# Editing an antibody Fv against a Hahella DUF413 protein

The target is a DUF413 domain-containing protein from Hahella.

Target sequence: MNQKDFASSKVFYDNKNFPRGFARSGIFARKEAELIERNGFAYQELTNGNREPSTDAETRFVKVMNGEEPIQTEHEKVWLKYLKHIGTRRVAYTTGMAFAMSDMSDSTDLDTD

Starting Fv, numbered sequentially along each chain: VH: QVQLVQSGAEVKKPGSSVKVSCKASGGTFSDINVSWVRQAPGQGLEYLGYIVGLLELENYNEKFKGRVTITADKSTSTAYMELSSLRSEDTAVYYCARVRLHGTKFRLEIDVWGQGTMVTVSS VL: DVVMTQSPLSLPVTLGQPASISCRSSQSLLDDDGNNYLNWFQQRPGQSPRRLIYKASNRASGVPDRFSGSGSGTDFTLKISRVEAEDVGVYYCMQNFEDPPTFGQGTKLEIK

Predicted complex (target, then binder):
Amino acid sequence: MNQKDFASSKVFYDNKNFPRGFARSGIFARKEAELIERNGFAYQELTNGNREPSTDAETRFVKVMNGEEPIQTEHEKVWLKYLKHIGTRRVAYTTGMAFAMSDMSDSTDLDTD
Amino acid sequence: QVQLVQSGAEVKKPGSSVKVSCKASGGTFSDINVSWVRQAPGQGLEYLGYIVGLLELENYNEKFKGRVTITADKSTSTAYMELSSLRSEDTAVYYCARVRLHGTKFRLEIDVWGQGTMVTVSS
Amino acid sequence: DVVMTQSPLSLPVTLGQPASISCRSSQSLLDDDGNNYLNWFQQRPGQSPRRLIYKASNRASGVPDRFSGSGSGTDFTLKISRVEAEDVGVYYCMQNFEDPPTFGQGTKLEIK
Repeated sequence: MNQKDFASSKVFYDNKNFPRGFARSGIFARKEAELIERNGFAYQELTNGNREPSTDAETRFVKVMNGEEPIQTEHEKVWLKYLKHIGTRRVAYTTGMAFAMSDMSDSTDLDTD
Repeated sequence: QVQLVQSGAEVKKPGSSVKVSCKASGGTFSDINVSWVRQAPGQGLEYLGYIVGLLELENYNEKFKGRVTITADKSTSTAYMELSSLRSEDTAVYYCARVRLHGTKFRLEIDVWGQGTMVTVSS
Repeated sequence: DVVMTQSPLSLPVTLGQPASISCRSSQSLLDDDGNNYLNWFQQRPGQSPRRLIYKASNRASGVPDRFSGSGSGTDFTLKISRVEAEDVGVYYCMQNFEDPPTFGQGTKLEIK
């Protein structure tokens, strides 16, 4: 049904912020992780303006990123969750609030077999 | 067209505080994302900080940390910048500017500027 | 902080002639996504700044095509192919590669 919405040529990953992947981060549910892996490159390109929206869902997504529409879709929710997590980490480093960073990033050391 | 409308000019004494408002208008908004930038008379532009209401994130230029507070009210689509312990060198026009997030590295793009608010600090 | 250096700081130009403004950063603004995070703003007398160029070379909506940006890494140029009377004002470059965003000193363009 929505295969042309957020079509991506690449699997999305972020080894810096999520070295064990999204599903093993403790932040994303399995379905959220699958969504961001499949569509995250498209979300990134739409957000940074390297790709023009070509569907209604994509147009709405860009408006949400600009604060012009309320958050509704799972695409919008998962991407904003991702951006909030990495933005919180970046702010903590800039301000020297390392203890706040550890509190917000509780995915550390959960990957112990 | 999105417009940012700021509160009017203020004259303040040294040691006091000022709070400037910035209201988004001309569209539908659910969150407000702005940066604050100032310009002393005859001088260039200087960044103060930002708020990304969409992500509940705020950050400040280290030069002003401890004196500047940036807040937002989603229900009125209004952001606020408060600068405390005012000095004569804080005399400037204060601008809000809408920001857009760029990618995963948080490149804050400034695209629309408010009209500016003159703040004069004098005895 | 990333230091942005503009030249010239004052630029008198004859109407209809080209103008060129240079901006240099203290570090590369080229990201691994292939974009340079450098912006140009115009501030006409008595007005707030207006965005002209983003990502070094992309014109903002409503900006005339006589304005163009170029450059990569640490060296960037704003060009106006034929200066018009309305182009009088101060031009600023700004980097948004690293927090805090920082501005050049400004270049005052005047008609001589």

All structures and binding outcomes here are computed predictions, not assay results.

## VH Leu101Ile

Q: Would the VH Leu101Ile candidate outcompete the starting design for the target?

A: Yes, by a wide predicted margin. In CDR-H3, leucine only grazes target Thr47, whereas isoleucine rests against target Leu83. Branching nearer the backbone probably suits this hydrophobic spot. The candidate becomes the incumbent, the design to beat and build on.

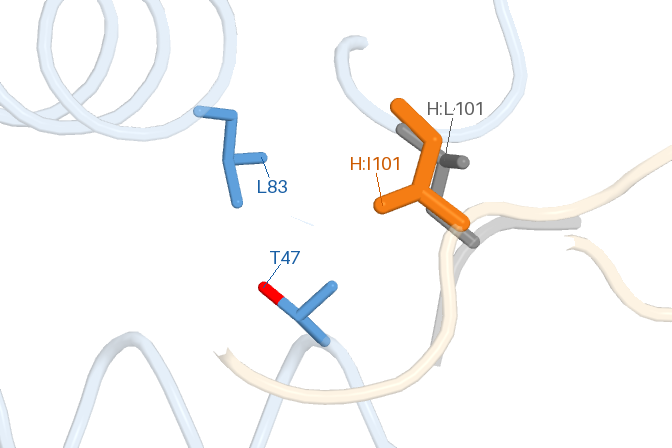
VH Leu101Ile near target Thr47 and Leu83, with the old side chain gray, the new one orange and target residues blue. These views use one predicted model apiece and draw its polar contacts as dashes; a bond that most other predictions lack is treated as absent in the text.

## VH Leu55Glu

Q: If the incumbent carried VH Leu55Glu, would binding get stronger?

A: No, it is predicted to weaken sharply. This CDR-H2 leucine lies against target Leu80, Leu83 and Lys84. Burying a charge there is probably costly, but the candidate cannot be placed reliably, so its contacts are unknown.

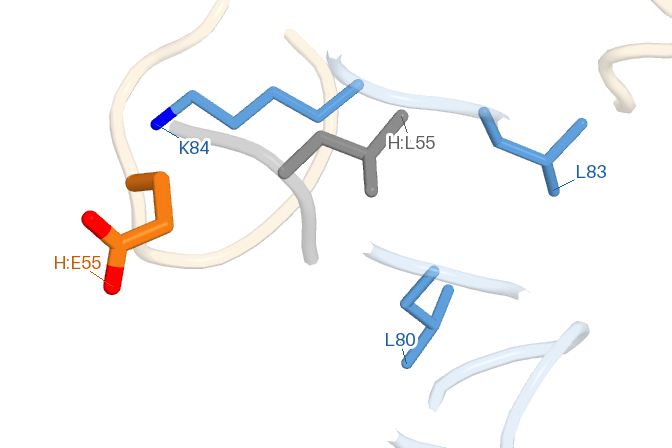
VH Leu55Glu, laid onto the incumbent's pose, with target Leu80, Leu83 and Lys84.

## VH Leu55Phe

Q: Does VH Leu55Phe gain or lose affinity compared with the incumbent?

A: It loses predicted affinity. Phenylalanine still touches target Leu80, Leu83 and Lys84, but the backbone hydrogen bond to Lys84 disappears, and VH Leu54 leaves target Met65. The ring may be too bulky for this patch.

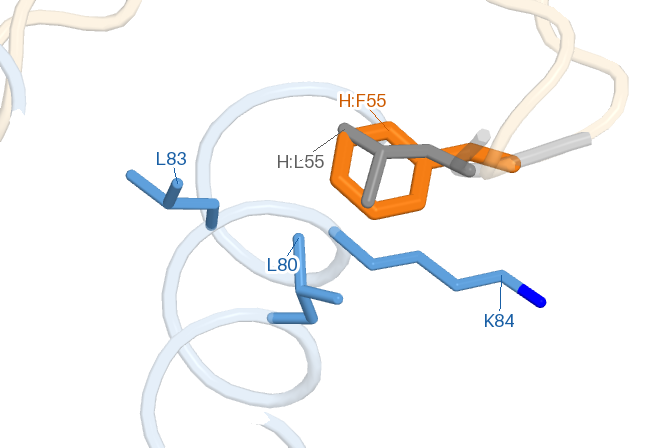
VH Leu55Phe with target Leu80, Leu83 and Lys84.

## VH Phe106Asp

Q: True or false: relative to the incumbent, VH Phe106Asp would favor binding.

A: False; it is expected to disfavor binding strongly. The CDR-H3 phenylalanine covers target Ile86, Gly87 and Arg90. Aspartate touches only Arg90, forming no salt bridge despite the opposite charge. Losing the broad nonpolar surface is the likely cost.

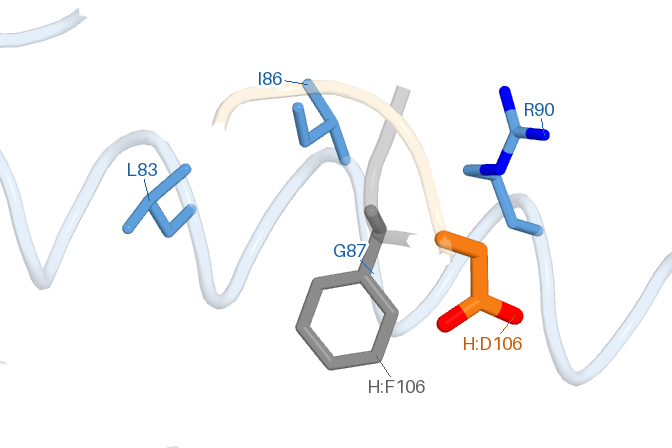
VH Phe106Asp with target Leu83, Ile86, Gly87 and Arg90.

## VH Leu54Phe

Q: Would the VH Leu54Phe candidate outcompete the incumbent?

A: No, it is predicted to lose. In CDR-H2, leucine nestles among target Met65, Ile71 and Leu80, and phenylalanine gives up Ile71. A flat ring seems to fit this hydrophobic cluster less well than a branched chain.

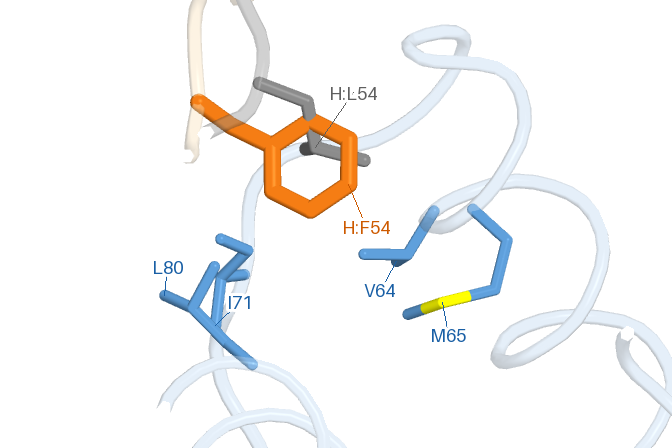
VH Leu54Phe with target Val64, Met65, Ile71 and Leu80.

## VH Phe106His

Q: If the incumbent carried VH Phe106His, would it bind more tightly?

A: No, modelled binding becomes much weaker. Histidine keeps target Ile86 and Gly87 and hydrogen-bonds to the Leu83 backbone, but loses Arg90. VH Leu55 also loses its contact with target Leu80 and its backbone bond to Lys84. A smaller, polar ring apparently cannot replace phenylalanine.

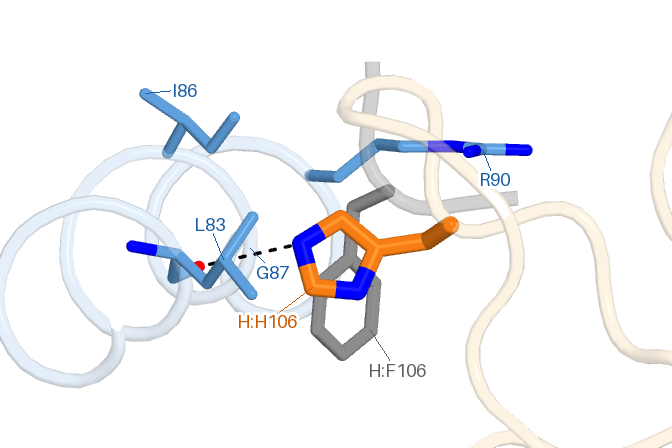
VH Phe106His with target Leu83, Ile86, Gly87 and Arg90.

## VH Arg100Asn

Q: Does VH Arg100Asn gain or lose affinity against the incumbent?

A: It loses a great deal of computed affinity. The CDR-H3 arginine hydrogen-bonds to target Asn66, which asparagine hardly reaches. Both side chains can donate hydrogen bonds, so length, and perhaps charge, seems to matter.

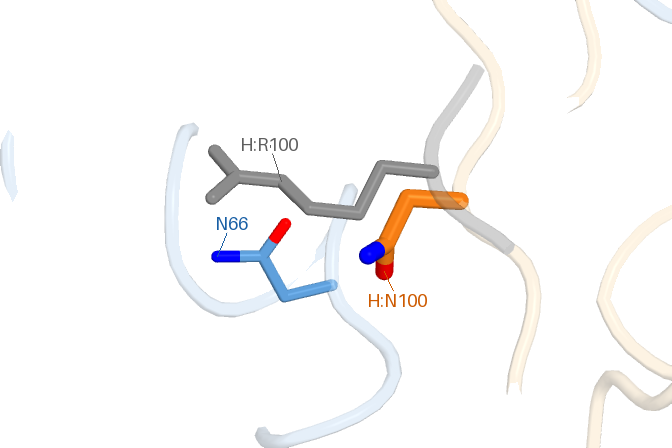
VH Arg100Asn with target Asn66.

## VH Leu57Arg

Q: True or false: VH Leu57Arg would improve on the incumbent's binding.

A: False; predicted binding weakens. This CDR-H2 leucine leans on target Gly87 and Thr88. Arginine hydrogen-bonds to the Gly87 backbone but leaves Thr88, and backbone bonds from VH Leu55 to target Lys84 and from VH Lys105 to target Arg90 vanish. The new bond apparently does not repay the disturbance.

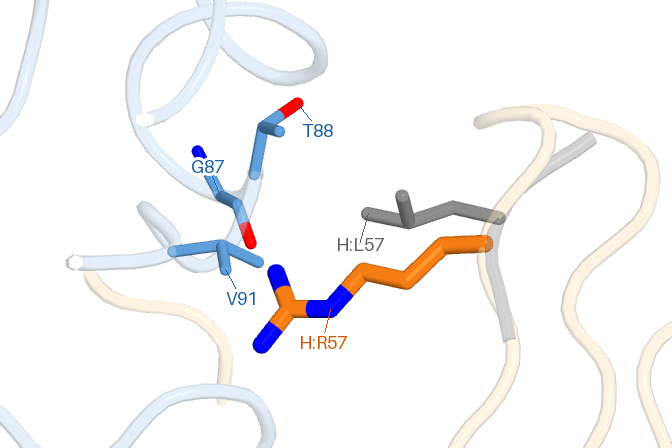
VH Leu57Arg with target Gly87, Thr88 and Val91.

## VH Lys105Gly

Q: Would the VH Lys105Gly candidate outcompete the incumbent?

A: Yes, it is expected to, and the edit is carried forward. Lysine and glycine both hydrogen-bond to target Arg90 through the CDR-H3 backbone, while VH Thr104 loses contact with target Gln44 and Tyr82, so contacts do not explain the gain. Removing a positive charge near that arginine, or freeing the loop to bend, might help.

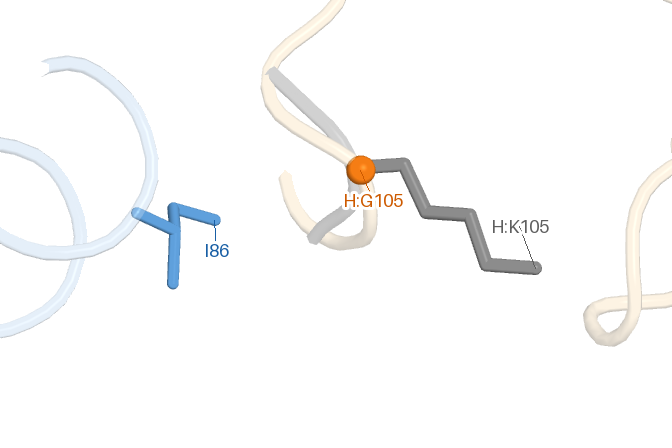
VH Lys105Gly with target Ile86.

## VH Gly103Ala

Q: If the incumbent carried VH Gly103Ala, would binding get stronger?

A: Yes, much stronger in the prediction, making this candidate the incumbent. Alanine keeps glycine's backbone hydrogen bond to target Asn48 and adds contact with Thr47 and Trp79. Its CDR-H3 neighbor, VH Thr104, gains a hydrogen bond to target Asn48. The methyl group probably fills a gap and may steady the loop.

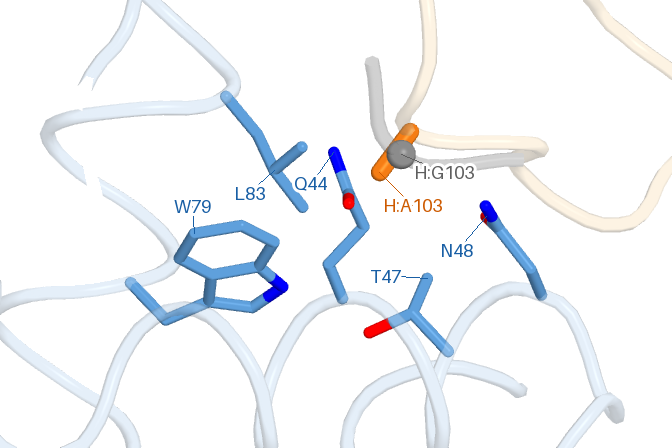
VH Gly103Ala with target Gln44, Thr47, Asn48, Trp79 and Leu83.

## VH Leu57Ile

Q: Does VH Leu57Ile gain or lose affinity compared with the incumbent?

A: Neither; predicted affinity is about the same, so leucine stays. Isoleucine keeps target Gly87 and trades Val91 for Lys84. VH Glu56 gains a salt bridge to target Lys84, while VH Leu54 loses target Ile71. These exchanges appear to cancel.

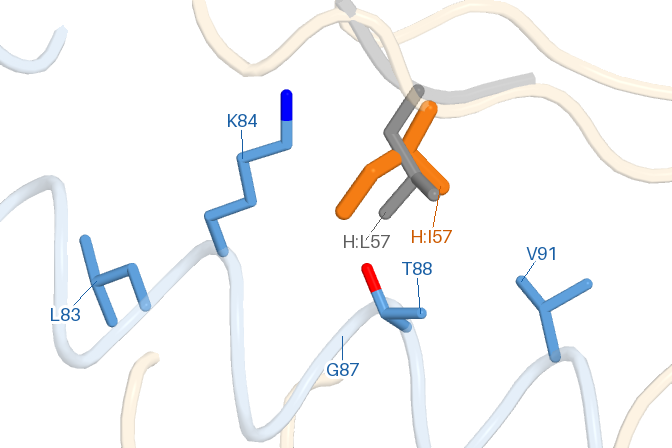
VH Leu57Ile with target Leu83, Lys84, Gly87, Thr88 and Val91.

## VH Ala103Val

Q: True or false: relative to the incumbent, VH Ala103Val would favor binding.

A: False; computed binding is essentially unaffected, and alanine stays. Valine keeps alanine's contacts and also presses against target Gln44, Asn48 and Leu83. However, VH Thr104 loses its hydrogen bond to target Asn48, and VH Leu54 leaves target Ile71, possibly offsetting the extra packing.

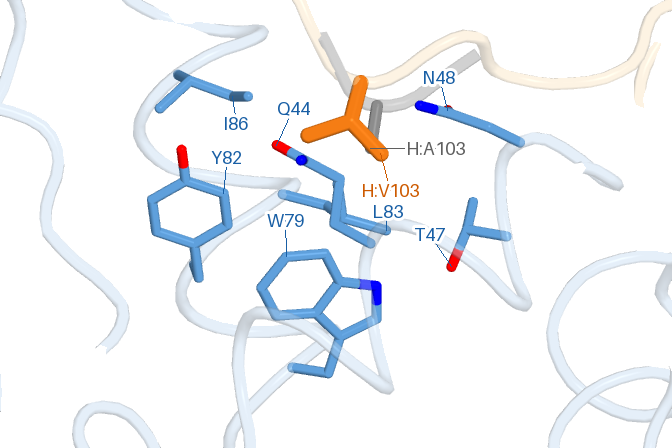
VH Ala103Val with target residues including Gln44, Thr47, Asn48, Trp79 and Leu83.

## VH Ser30Lys

Q: Would the VH Ser30Lys candidate outcompete the incumbent?

A: Plausibly not; they are predicted to be evenly matched, so serine remains. Either CDR-H1 residue touches target Pro70 and shares a backbone-to-backbone hydrogen bond with Gly67. Lysine adds contact with target Glu69 but no salt bridge, suggesting that the backbone does the main work.

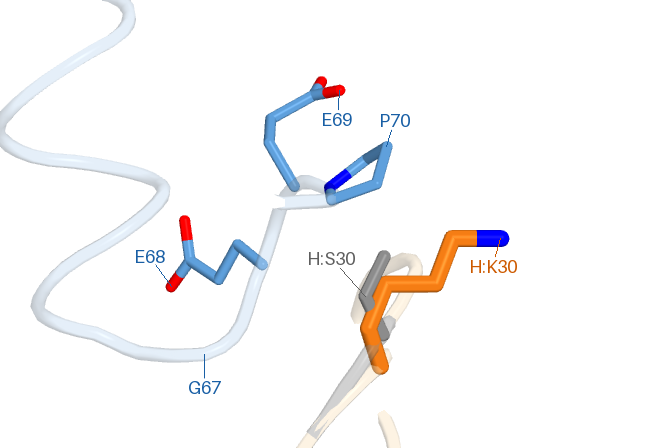
VH Ser30Lys with target Gly67, Glu68, Glu69 and Pro70.

## VH Asp31Glu

Q: If the incumbent carried VH Asp31Glu, would binding strengthen?

A: No, modelled binding stays about the same, and the incumbent stands. Both acids hydrogen-bond through the CDR-H1 main chain to the backbone of target Gly67, which probably explains why side-chain length matters little.

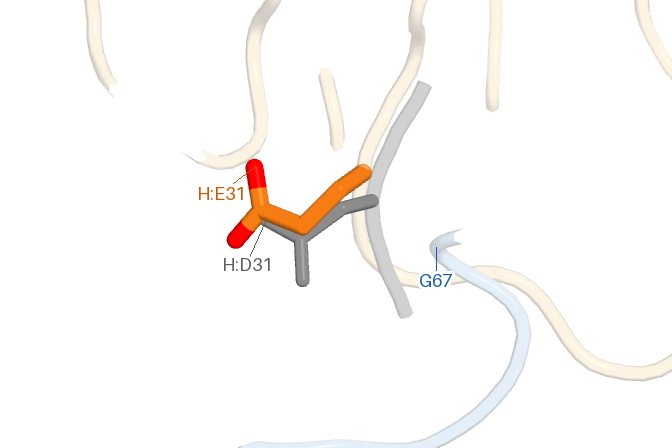
VH Asp31Glu with target Gly67.

## VH His102Ala

Q: Does VH His102Ala gain or lose affinity against the incumbent?

A: It loses predicted affinity, so histidine is retained. The CDR-H3 histidine rests on target Asn48, which alanine merely brushes. A methyl group seems too small to replace the ring.

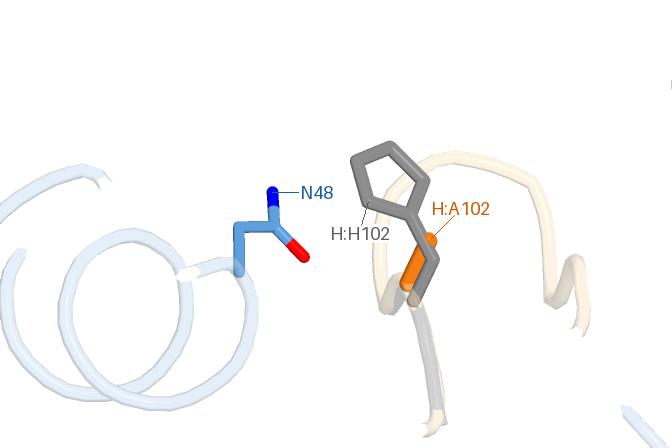
VH His102Ala with target Asn48.

## The edits carried forward

The best design combines VH Leu101Ile, Gly103Ala and Lys105Gly. It is predicted to bind far better than the start, with a confidently modelled interface.

Final sequence: VH: QVQLVQSGAEVKKPGSSVKVSCKASGGTFSDINVSWVRQAPGQGLEYLGYIVGLLELENYNEKFKGRVTITADKSTSTAYMELSSLRSEDTAVYYCARVRIHATGFRLEIDVWGQGTMVTVSS VL: DVVMTQSPLSLPVTLGQPASISCRSSQSLLDDDGNNYLNWFQQRPGQSPRRLIYKASNRASGVPDRFSGSGSGTDFTLKISRVEAEDVGVYYCMQNFEDPPTFGQGTKLEIK

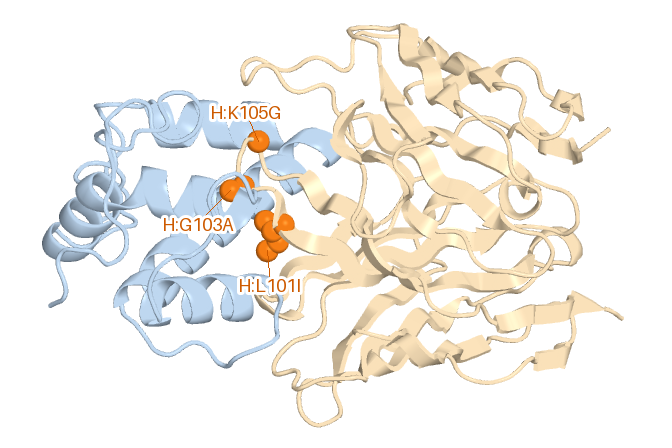
The final complex, with the target pale blue, the binder pale orange and side chains that differ from the start as orange spheres.

## What this target wants from a binder

The predictions favor well-fitted nonpolar side chains along the target helix spanning Trp79 to Val91. In VH, that means leucine at 54 and 55, leucine or isoleucine at 57, isoleucine at 101, alanine or valine at 103 and phenylalanine at 106, with glycine preferred to lysine at 105.

Around this core, they favor VH Arg100 reaching target Asn66 and VH His102 resting on target Asn48. VH 30 and 31 hold target Gly67 through their backbones and tolerate the edits tried. Modelled salt bridges join VH Arg98 to target Glu68 and VL Asp99 to target Arg90, though no edit tests them.

The predictions disfavor phenylalanine at VH 54 or 55, charged or polar replacements at VH 55, 57 or 106, and shorter side chains at VH 100 or 102.